Scientist: The target is a DUF5655 domain-containing protein, with this sequence: MATMDKALETQLNNIEQRSGQTLQALSHIVLSSEAQKHGELVKMLKSDHGLGHGDANVVVHYAKKSGAFATDDAESESQAFQRIYVDKKQHLLPIHQQISKALANLGEFETAPKKANISYRRRKQFCLVGPATNTQVELGLNVKQLPDSPRLKALAAGQMCNYKVRIADVSEVDSELITWLQAAYDAAK

The starting minibinder is: SREATLRAFKNFLRRKGVSEITLYIVEWLFGLYMAGYEGTDSPDARNLWRVFLEHYREFLKAQQ

A model of the two together, with the target as the first chain:
């Protein structure tokens, strides 16, 4: 572990002890604040949470940067599932879980959760999955050419994906769909 | 320039294995240093600043 990393860790641990709050709680306070500007956030931590000036600066910088890292790394596919598949869409979750299982068998990729769907990426996005209606999950595929199928809808040039597929049941995550996912995955290399 | 020096210093620290989140904090500390900040009254915050100064001095020697 690098000496600079240890020095920062030590300061963050001491901030927790001095403030009586975990770094996670302090970070949440910063990230959920209506205040956007650094100076306003520092002032808020000093006045409302009793931090010293140096500690408040470190917490604001850490929260914003670690929140950005956490957004890139920390919202897992599972956490995104719990956020997206609620209320009338909750019954669709098993469909997306089955798609995720199929994707895991293709190889390495990154998961990038979005507001209402999940982007699956290599060098570029190859698949975009989320609920389209209260009864269907939609897959968007980024691949130039697939064989014709009644299940595939080719999208116009300029759309985010080349094709879309809507499915309503886990049984529709079949060998044909997996073949299309593999083609899109290979094209994103 | 200040920007070029910071970039070189971050690369120096990166070669020593310093994480990207710590390098982000180093940018702020570097700004304080360039603004003439001398230190802090808090003993706990003083360690991070002291370690920053030690590495920056080492960096400057390595540029010679």
């Amino acid at each position: 572990m690098a000496t600079m990393d240890k020095a920062l860790e030590t300061q963050l641990n001491n901030i927790e002890q001095r403030s009586g709050q975990t770094l996670q709680a302090l970070s949440h306070i910063v990230l959920s604040s209506e205040a956007q500007k650094h100076g306003e956030l520092v002032k808020m931590l000093k006045s409302d949470h009793g931090l010293g000036h140096g500690d408040a600066n470190v917490v604001v910088h850490y929260a914003k940067k670690s929140g950005a890292f956490a957004t890139d790394d920390a919202e897992s596919e599972s956490q995104a599932f719990q956020r997206i598949y609620v209320d009338k869409k909750q019954h669709l979750l098993p469909i997306h879980q089955q798609i995720s299982k199929a994707l895991a068998n293709l190889g390495e990729f990154e998961t990038a959760p979005k507001k209402a769907n999940i982007s699956y990426r290599r060098r570029k996005q190859f698949c975009l999955v989320g609920p389209a209606t209260n009864t269907q999950v939609e897959l968007g595929l980024n691949v130039k050419q697939l064989p014709d199928s009644p299940r595939l809808k080719a999208l116009a040039a300029g759309q985010m994906c080349n094709y879309k597929v809507r499915i309503a049941d886990v049984s529709e995550v079949d060998s044909e769909l997996i073949t299309w996912l593999q083609a899109a995955y290979d094209a994103a290399k | 320039s200040r920007e070029a020096t910071l970039r070189a210093f971050k690369n120096f620290l990166r070669r020593k294995g310093v994480s990207e989140i710590t390098l982000y904090i180093v940018e702020w500390l570097f700004g304080l240093y360039m603004a003439g900040y001398e230190g802090t009254d808090s003993p706990d915050a003083r360690n991070l600043w002291r370690v920053f100064l030690e590495h920056y001095r080492e960096f400057l020697k390595a540029q010679q």

All structures and binding effects here are computed, and would need experiments to confirm them.

The first candidate is p.Ile21Val, in binder helix 2, where isoleucine rests against target Tyr62, Lys65, Ser66 and Phe69. Suppose it were present. Would the design become a poorer binder?

Colleague: No, it is predicted to be about as good, so the start remains the running best. Valine keeps target Tyr62 and Phe69, and binder Glu20 also reaches Phe69. A smaller branched hydrophobe seems sufficient.

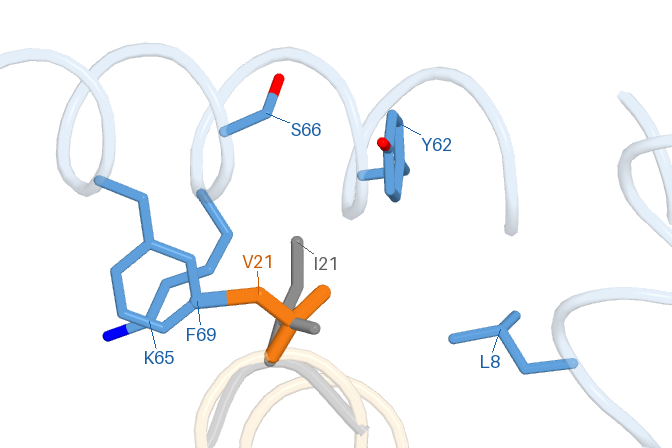
Binder p.Ile21Val, with the old side chain gray, the new one orange, and target Leu8, Tyr62, Lys65, Ser66 and Phe69 blue. These views use one predicted model apiece and draw its polar contacts as dashes; a bond that most other predictions lack is treated as absent in the text.

Scientist: Binder loop residues Tyr37 and Gly39 have no lasting target contact. Is the p.Tyr37Gly, p.Gly39Asn variant going to bind worse?

Colleague: No, better, by prediction, and it becomes the running best. Neither new residue engages the target steadily, while binder Ile21 loses target Ser66 and binder Asp44 stops packing against target Asn14. The contacts don't explain the gain, and neither substitution can be credited alone.

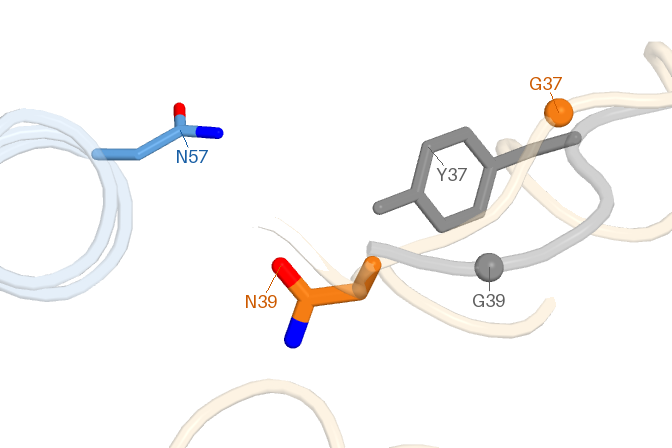
Binder p.Tyr37Gly and p.Gly39Asn with target Asn57, the old binder overlaid on the new pose.

Scientist: Binder Trp28, in helix 2, lies against target Asn57, Val58 and His61, hydrogen-bonding to the last. Binder His55, in helix 3, touches target Thr3 and Met4. Is it true that p.Trp28Tyr with p.His55Asn would leave binding unaffected?

Colleague: No, predicted binding drops. Tyrosine loses target Val58 and the hydrogen bond, and asparagine loses target Thr3. Either change could be responsible.

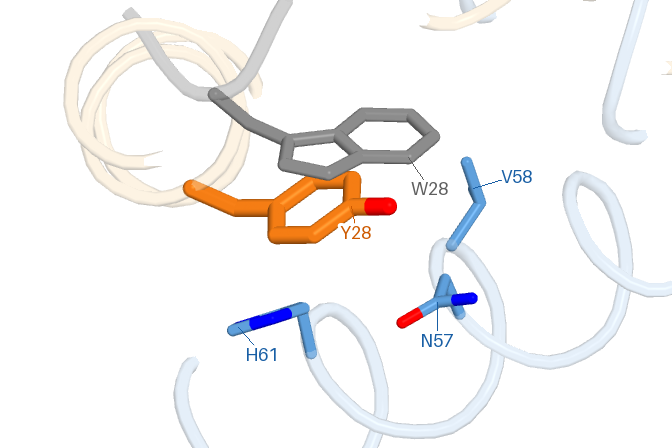
Binder p.Trp28Tyr with target Asn57, Val58 and His61.

Scientist: Binder loop residue Val18 touches target Met4, and Glu20, in binder helix 2, grazes target Glu108. Suppose p.Val18Leu and p.Glu20Asp were present. Would binding be poorer?

Colleague: No, it is modelled as about the same, and neither is kept. The pose shifts, with leucine reaching target Met4 and Asp5 and aspartate skimming target Lys65 and Phe69. Both substitutions preserve their chemistry, which may explain the tolerance.

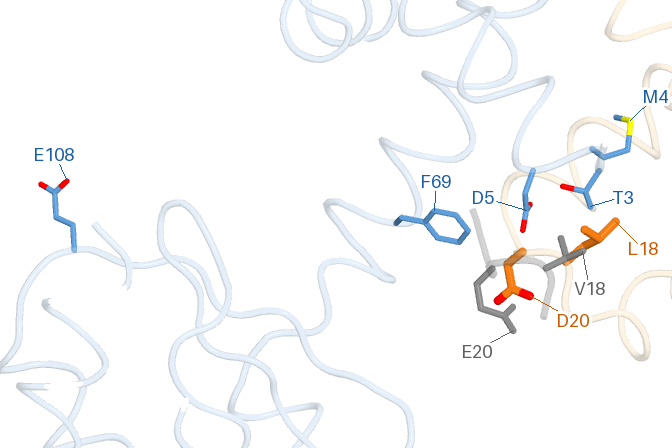
Binder p.Val18Leu and p.Glu20Asp with target Thr3, Met4, Asp5, Phe69 and Glu108.

Scientist: Val26 and Leu29, in binder helix 2, only brush target Met4. Is the p.Val26Tyr, p.Leu29Met variant going to bind worse?

Colleague: Yes, far worse in the predictions. Tyrosine meets target Met4, while the new methionine finds no steady partner. The pose shifts, and Met4 gains binder Leu13 but loses binder Phe52. The large ring may crowd this spot, though its effect isn't isolated.

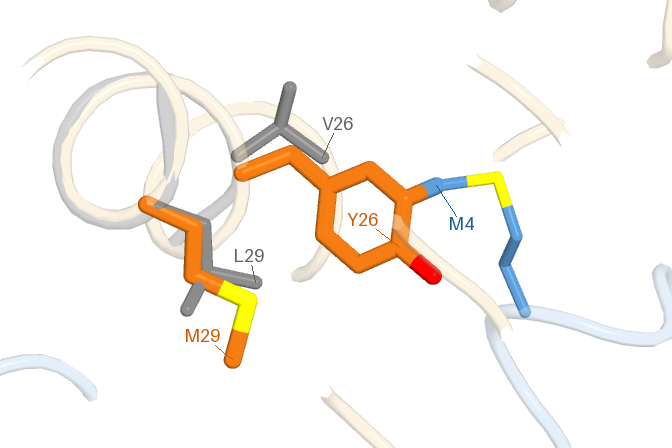
Binder p.Val26Tyr and p.Leu29Met with target Met4, the old binder overlaid on the new pose.

Scientist: Take binder Trp28 again, against target Asn57, Val58 and His61. Is it true that p.Trp28Tyr alone would leave binding unaffected?

Colleague: No, binding is expected to drop. Tyrosine still touches target Asn57 and His61, but loses Val58 and the His61 hydrogen bond. Its single ring probably covers this patch less well than the broad indole.

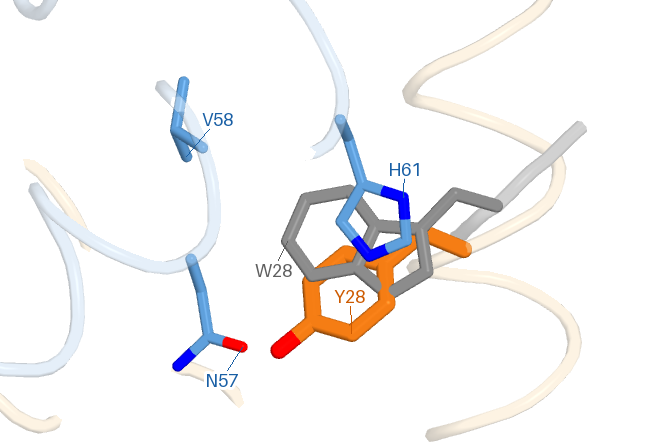
Binder p.Trp28Tyr beside target Asn57, Val58 and His61.

Scientist: In the running best, binder Ile21 leans on target Tyr62. Suppose p.Ile21Arg were present. Would that make a poorer binder?

Colleague: Yes, a poorer one, as computed. Arginine keeps target Tyr62, but the losses elsewhere include binder Val51 against target Ala7 and binder Phe52 against target Met4. A long, charged side chain may seat badly where compact hydrophobes fit.

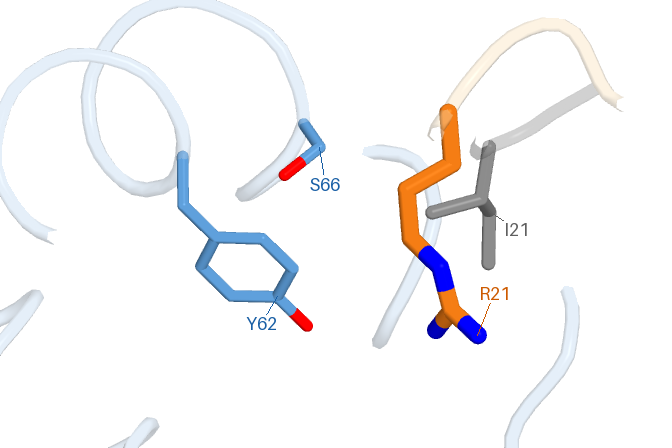
Binder p.Ile21Arg with target Tyr62 and Ser66.

Scientist: Binder His55 contacts target Thr3 and Met4. Is the variant with only p.His55Asn going to bind worse?

Colleague: No, about equally by prediction, and the running best stands. Asparagine just grazes target Met4, so histidine's packing looks dispensable. That points to p.Trp28Tyr as the cause of the earlier pair's drop.

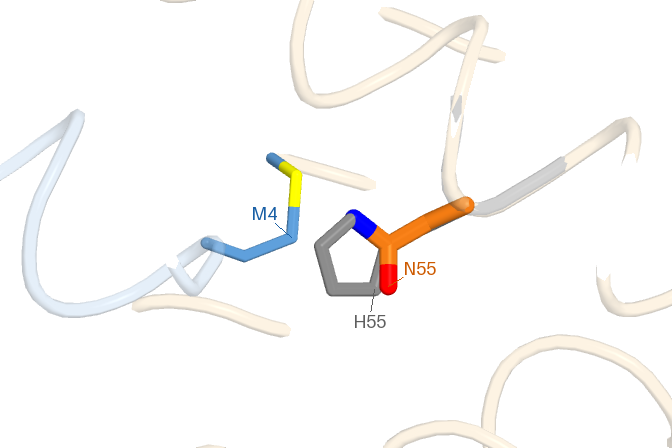
Binder p.His55Asn with target Met4, the old binder overlaid on the new pose.

Scientist: Binder Ile21 touches target Tyr62, while Asn47, in binder helix 3, scarcely reaches target Ala7. Is it true that p.Ile21Ser with p.Asn47Phe would leave binding unaffected?

Colleague: No, modelled binding falls. Phenylalanine settles against target Ala7, but serine has no stable contact. Losing hydrophobic packing at binder position 21 is a plausible cause, though phenylalanine could contribute.

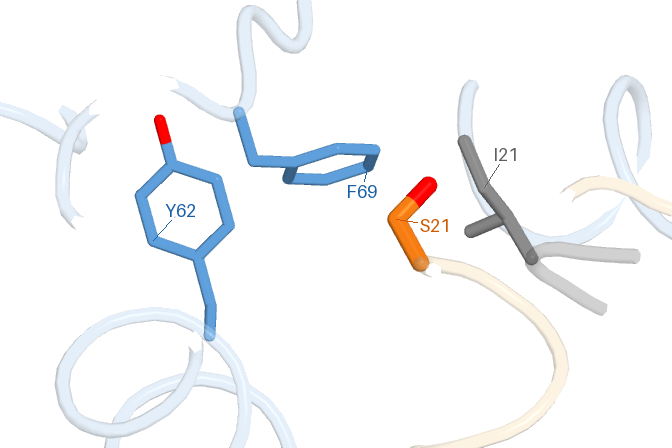
Binder p.Ile21Ser with target Tyr62 and Phe69.

Scientist: Binder loop residue Ser42 makes no consistent target contact. Suppose p.Ser42Ile were present. Would the design bind more poorly?

Colleague: No, it is predicted to bind better, and becomes the running best. Isoleucine only brushes target Gly54, but the pose shifts and binder Leu13 reaches target Met4. Binder Asp44 gains backbone hydrogen bonds to target Gln11 and Arg18, giving up its Gln11 packing, Asn14 hydrogen bond and Arg18 salt bridge. The benefit may be indirect, through a reseated loop.

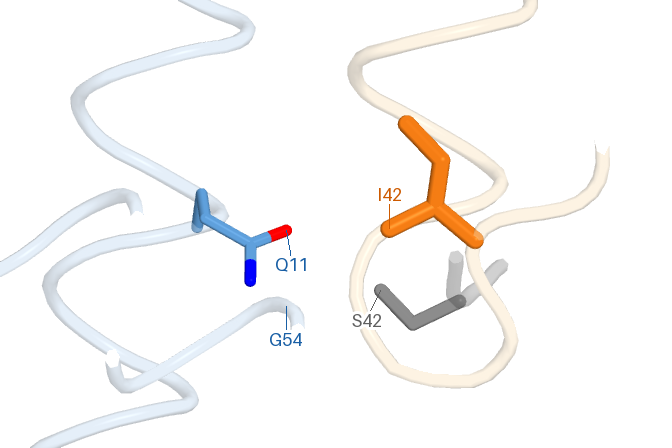
Binder p.Ser42Ile with target Gln11 and Gly54.

Scientist: Thr5, in binder helix 1, has no steady target partner. Binder His55 now touches target Met1 and Met4 and hydrogen-bonds to the target's Ala2 backbone. Is the p.Thr5Glu, p.His55Asn variant going to bind worse?

Colleague: No, about equally as modelled, so neither is carried forward. Glutamate finds no partner either, and asparagine retains only target Met4. Those contacts at the target's very tip apparently add little.

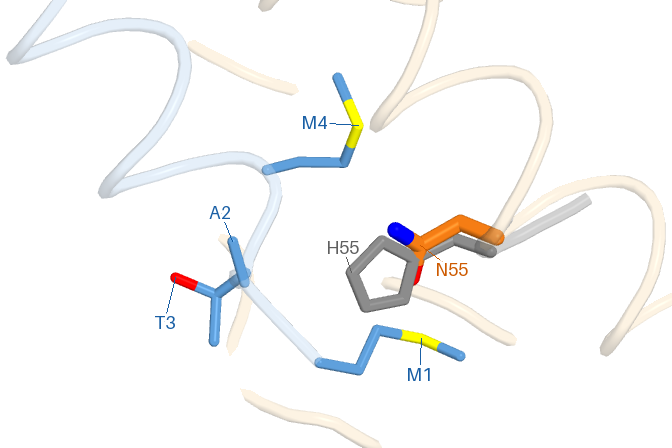
Binder p.His55Asn with target Met1, Ala2, Thr3 and Met4.

Scientist: Binder Ile21 now lies against target Tyr62 and Lys65, and Val51, in binder helix 3, against target Ala2, Met4 and Ala7. Is it true that p.Ile21Glu with p.Val51Ala would leave binding unaffected?

Colleague: No, predicted binding drops sharply. Glutamate keeps only target Tyr62, alanine hardly reaches valine's partners, and binder Leu13 loses target Met4. Adding charge at one hydrophobic contact and shrinking another could both hurt, but their shares are unknown.

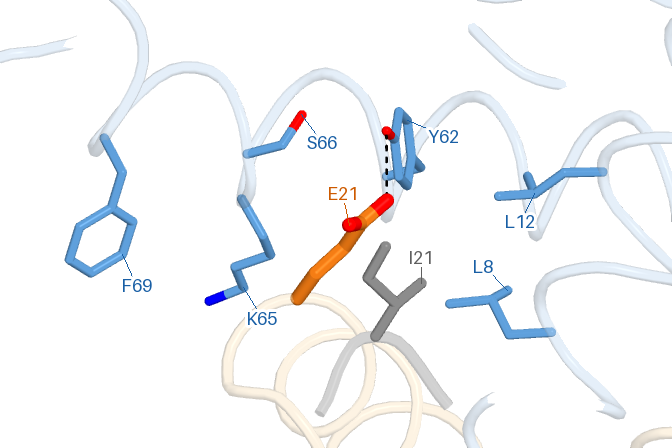
Binder p.Ile21Glu with target residues including Tyr62, Lys65, Ser66 and Phe69.

Scientist: Binder Ile21 has those same partners, and Phe52, in binder helix 3, rests on target Met4. Suppose p.Ile21Val and p.Phe52Val were present. Would this be a poorer binder?

Colleague: Yes, a poorer one is expected. Both valines keep those partners, but binder Val51 loses target Ala2, and binder His55 loses target Met1 and its Ala2 hydrogen bond. Since p.Ile21Val is tolerated in the starting design, suspicion falls on the missing aromatic ring, though the background differs.

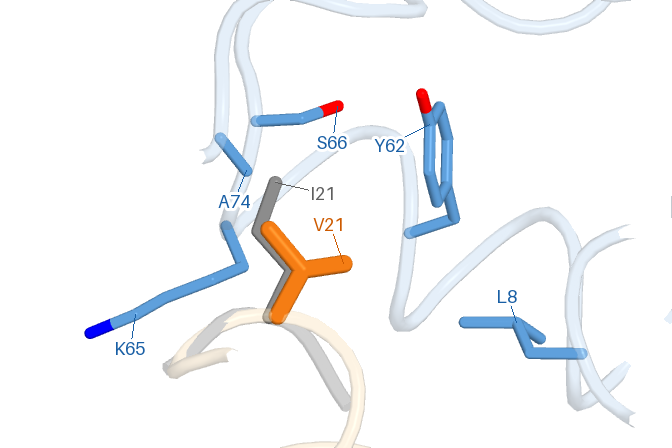
Binder p.Ile21Val with target residues including Tyr62, Lys65 and Ser66, the old binder overlaid on the new pose.

Scientist: Binder loop residue Ser19 hydrogen-bonds to target Asp5 through both backbone and side chain, and binder Trp28 covers target Asn57, Val58 and His61. Is the p.Ser19His, p.Trp28Leu variant going to bind worse?

Colleague: Yes, worse, as computed. Histidine touches target Asp5 and keeps the backbone bond, but lacks the side-chain one. Leucine meets tryptophan's partners with a smaller surface. Either difference might account for the drop.

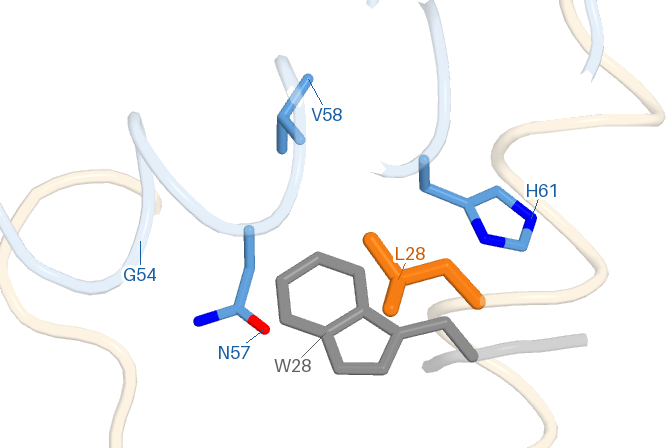
Binder p.Trp28Leu with target Gly54, Asn57, Val58 and His61.

Scientist: Binder His55 still contacts target Met1, Met4 and the Ala2 backbone. Is it true that p.His55Asn alone would leave this running best's binding unaffected?

Colleague: Yes, essentially unaffected in the predictions, and it isn't adopted. Asparagine loses target Met1 but keeps Met4 and the Ala2 hydrogen bond, so a smaller polar residue seems adequate.

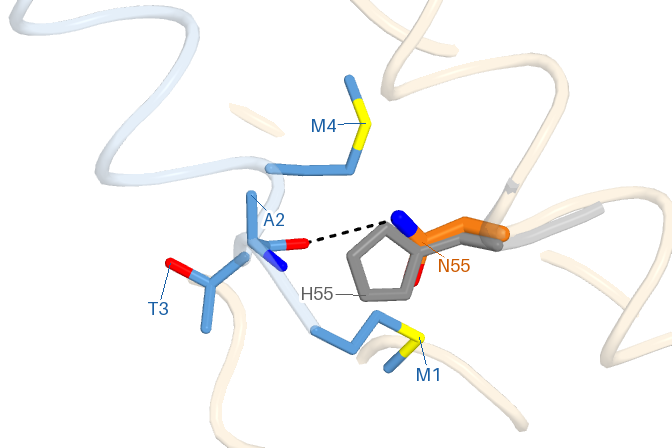
Binder p.His55Asn beside target Met1, Ala2, Thr3 and Met4.

Scientist: Binder Val51 sits against target Ala2, Met4 and Ala7. Suppose p.Val51Trp were present. Would binding be poorer?

Colleague: Yes, far poorer by prediction. No reliable bound arrangement emerges, so its contacts can't be read. The indole is probably too bulky for valine's space.

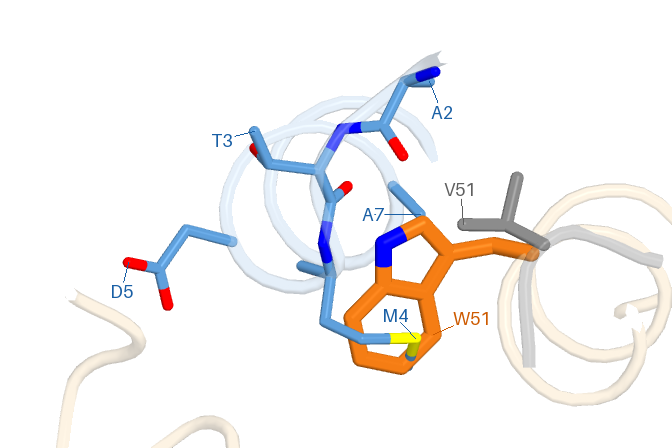
Binder p.Val51Trp overlaid on the earlier design's pose, with target Ala2, Thr3, Met4, Asp5 and Ala7.

Scientist: Which design is best overall?

Colleague: The one carrying p.Tyr37Gly, p.Gly39Asn and p.Ser42Ile, predicted to bind far better than the start, with a confidently modelled interface: SREATLRAFKNFLRRKGVSEITLYIVEWLFGLYMAGGENTDIPDARNLWRVFLEHYREFLKAQQ

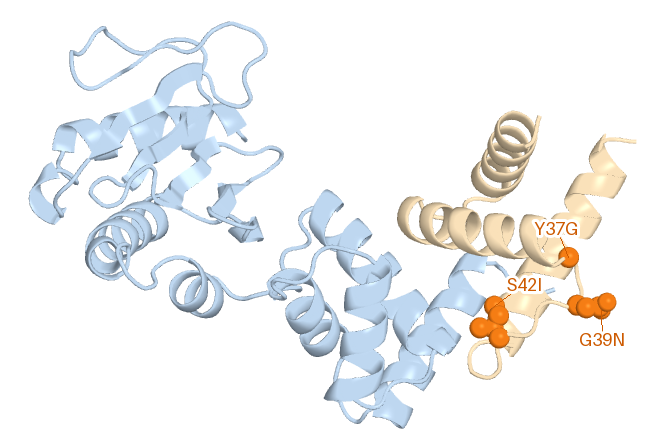
The final complex, target pale blue and binder pale orange, with side chains that differ from the start as orange spheres.

Scientist: What does this target want from a binder?

Colleague: The predictions favor a hydrophobic cradle for target Met4, including binder Leu13, Val18, Val26, Val51 and Phe52. Valine suits position 51, where tryptophan does badly, as does alanine in a pair. Paired substitutions also suggest keeping 26 small and 52 large.

In binder helix 2, they favor tryptophan over tyrosine at 28, against target Asn57, Val58 and His61. Position 21, against target Tyr62, prefers isoleucine or valine. Arginine is best avoided there, and probably serine and glutamate too.

The favored design also hydrogen-bonds to target Asp5 through binder Ser19 and Thr22, and to target Gln11 and Arg18 through the backbone of binder Asp44. Binder position 55 accepts histidine or asparagine. The predicted gains come from loop residues with little direct contact, Gly37 with Asn39 and then Ile42, while the side chains that carry the interface stay unchanged.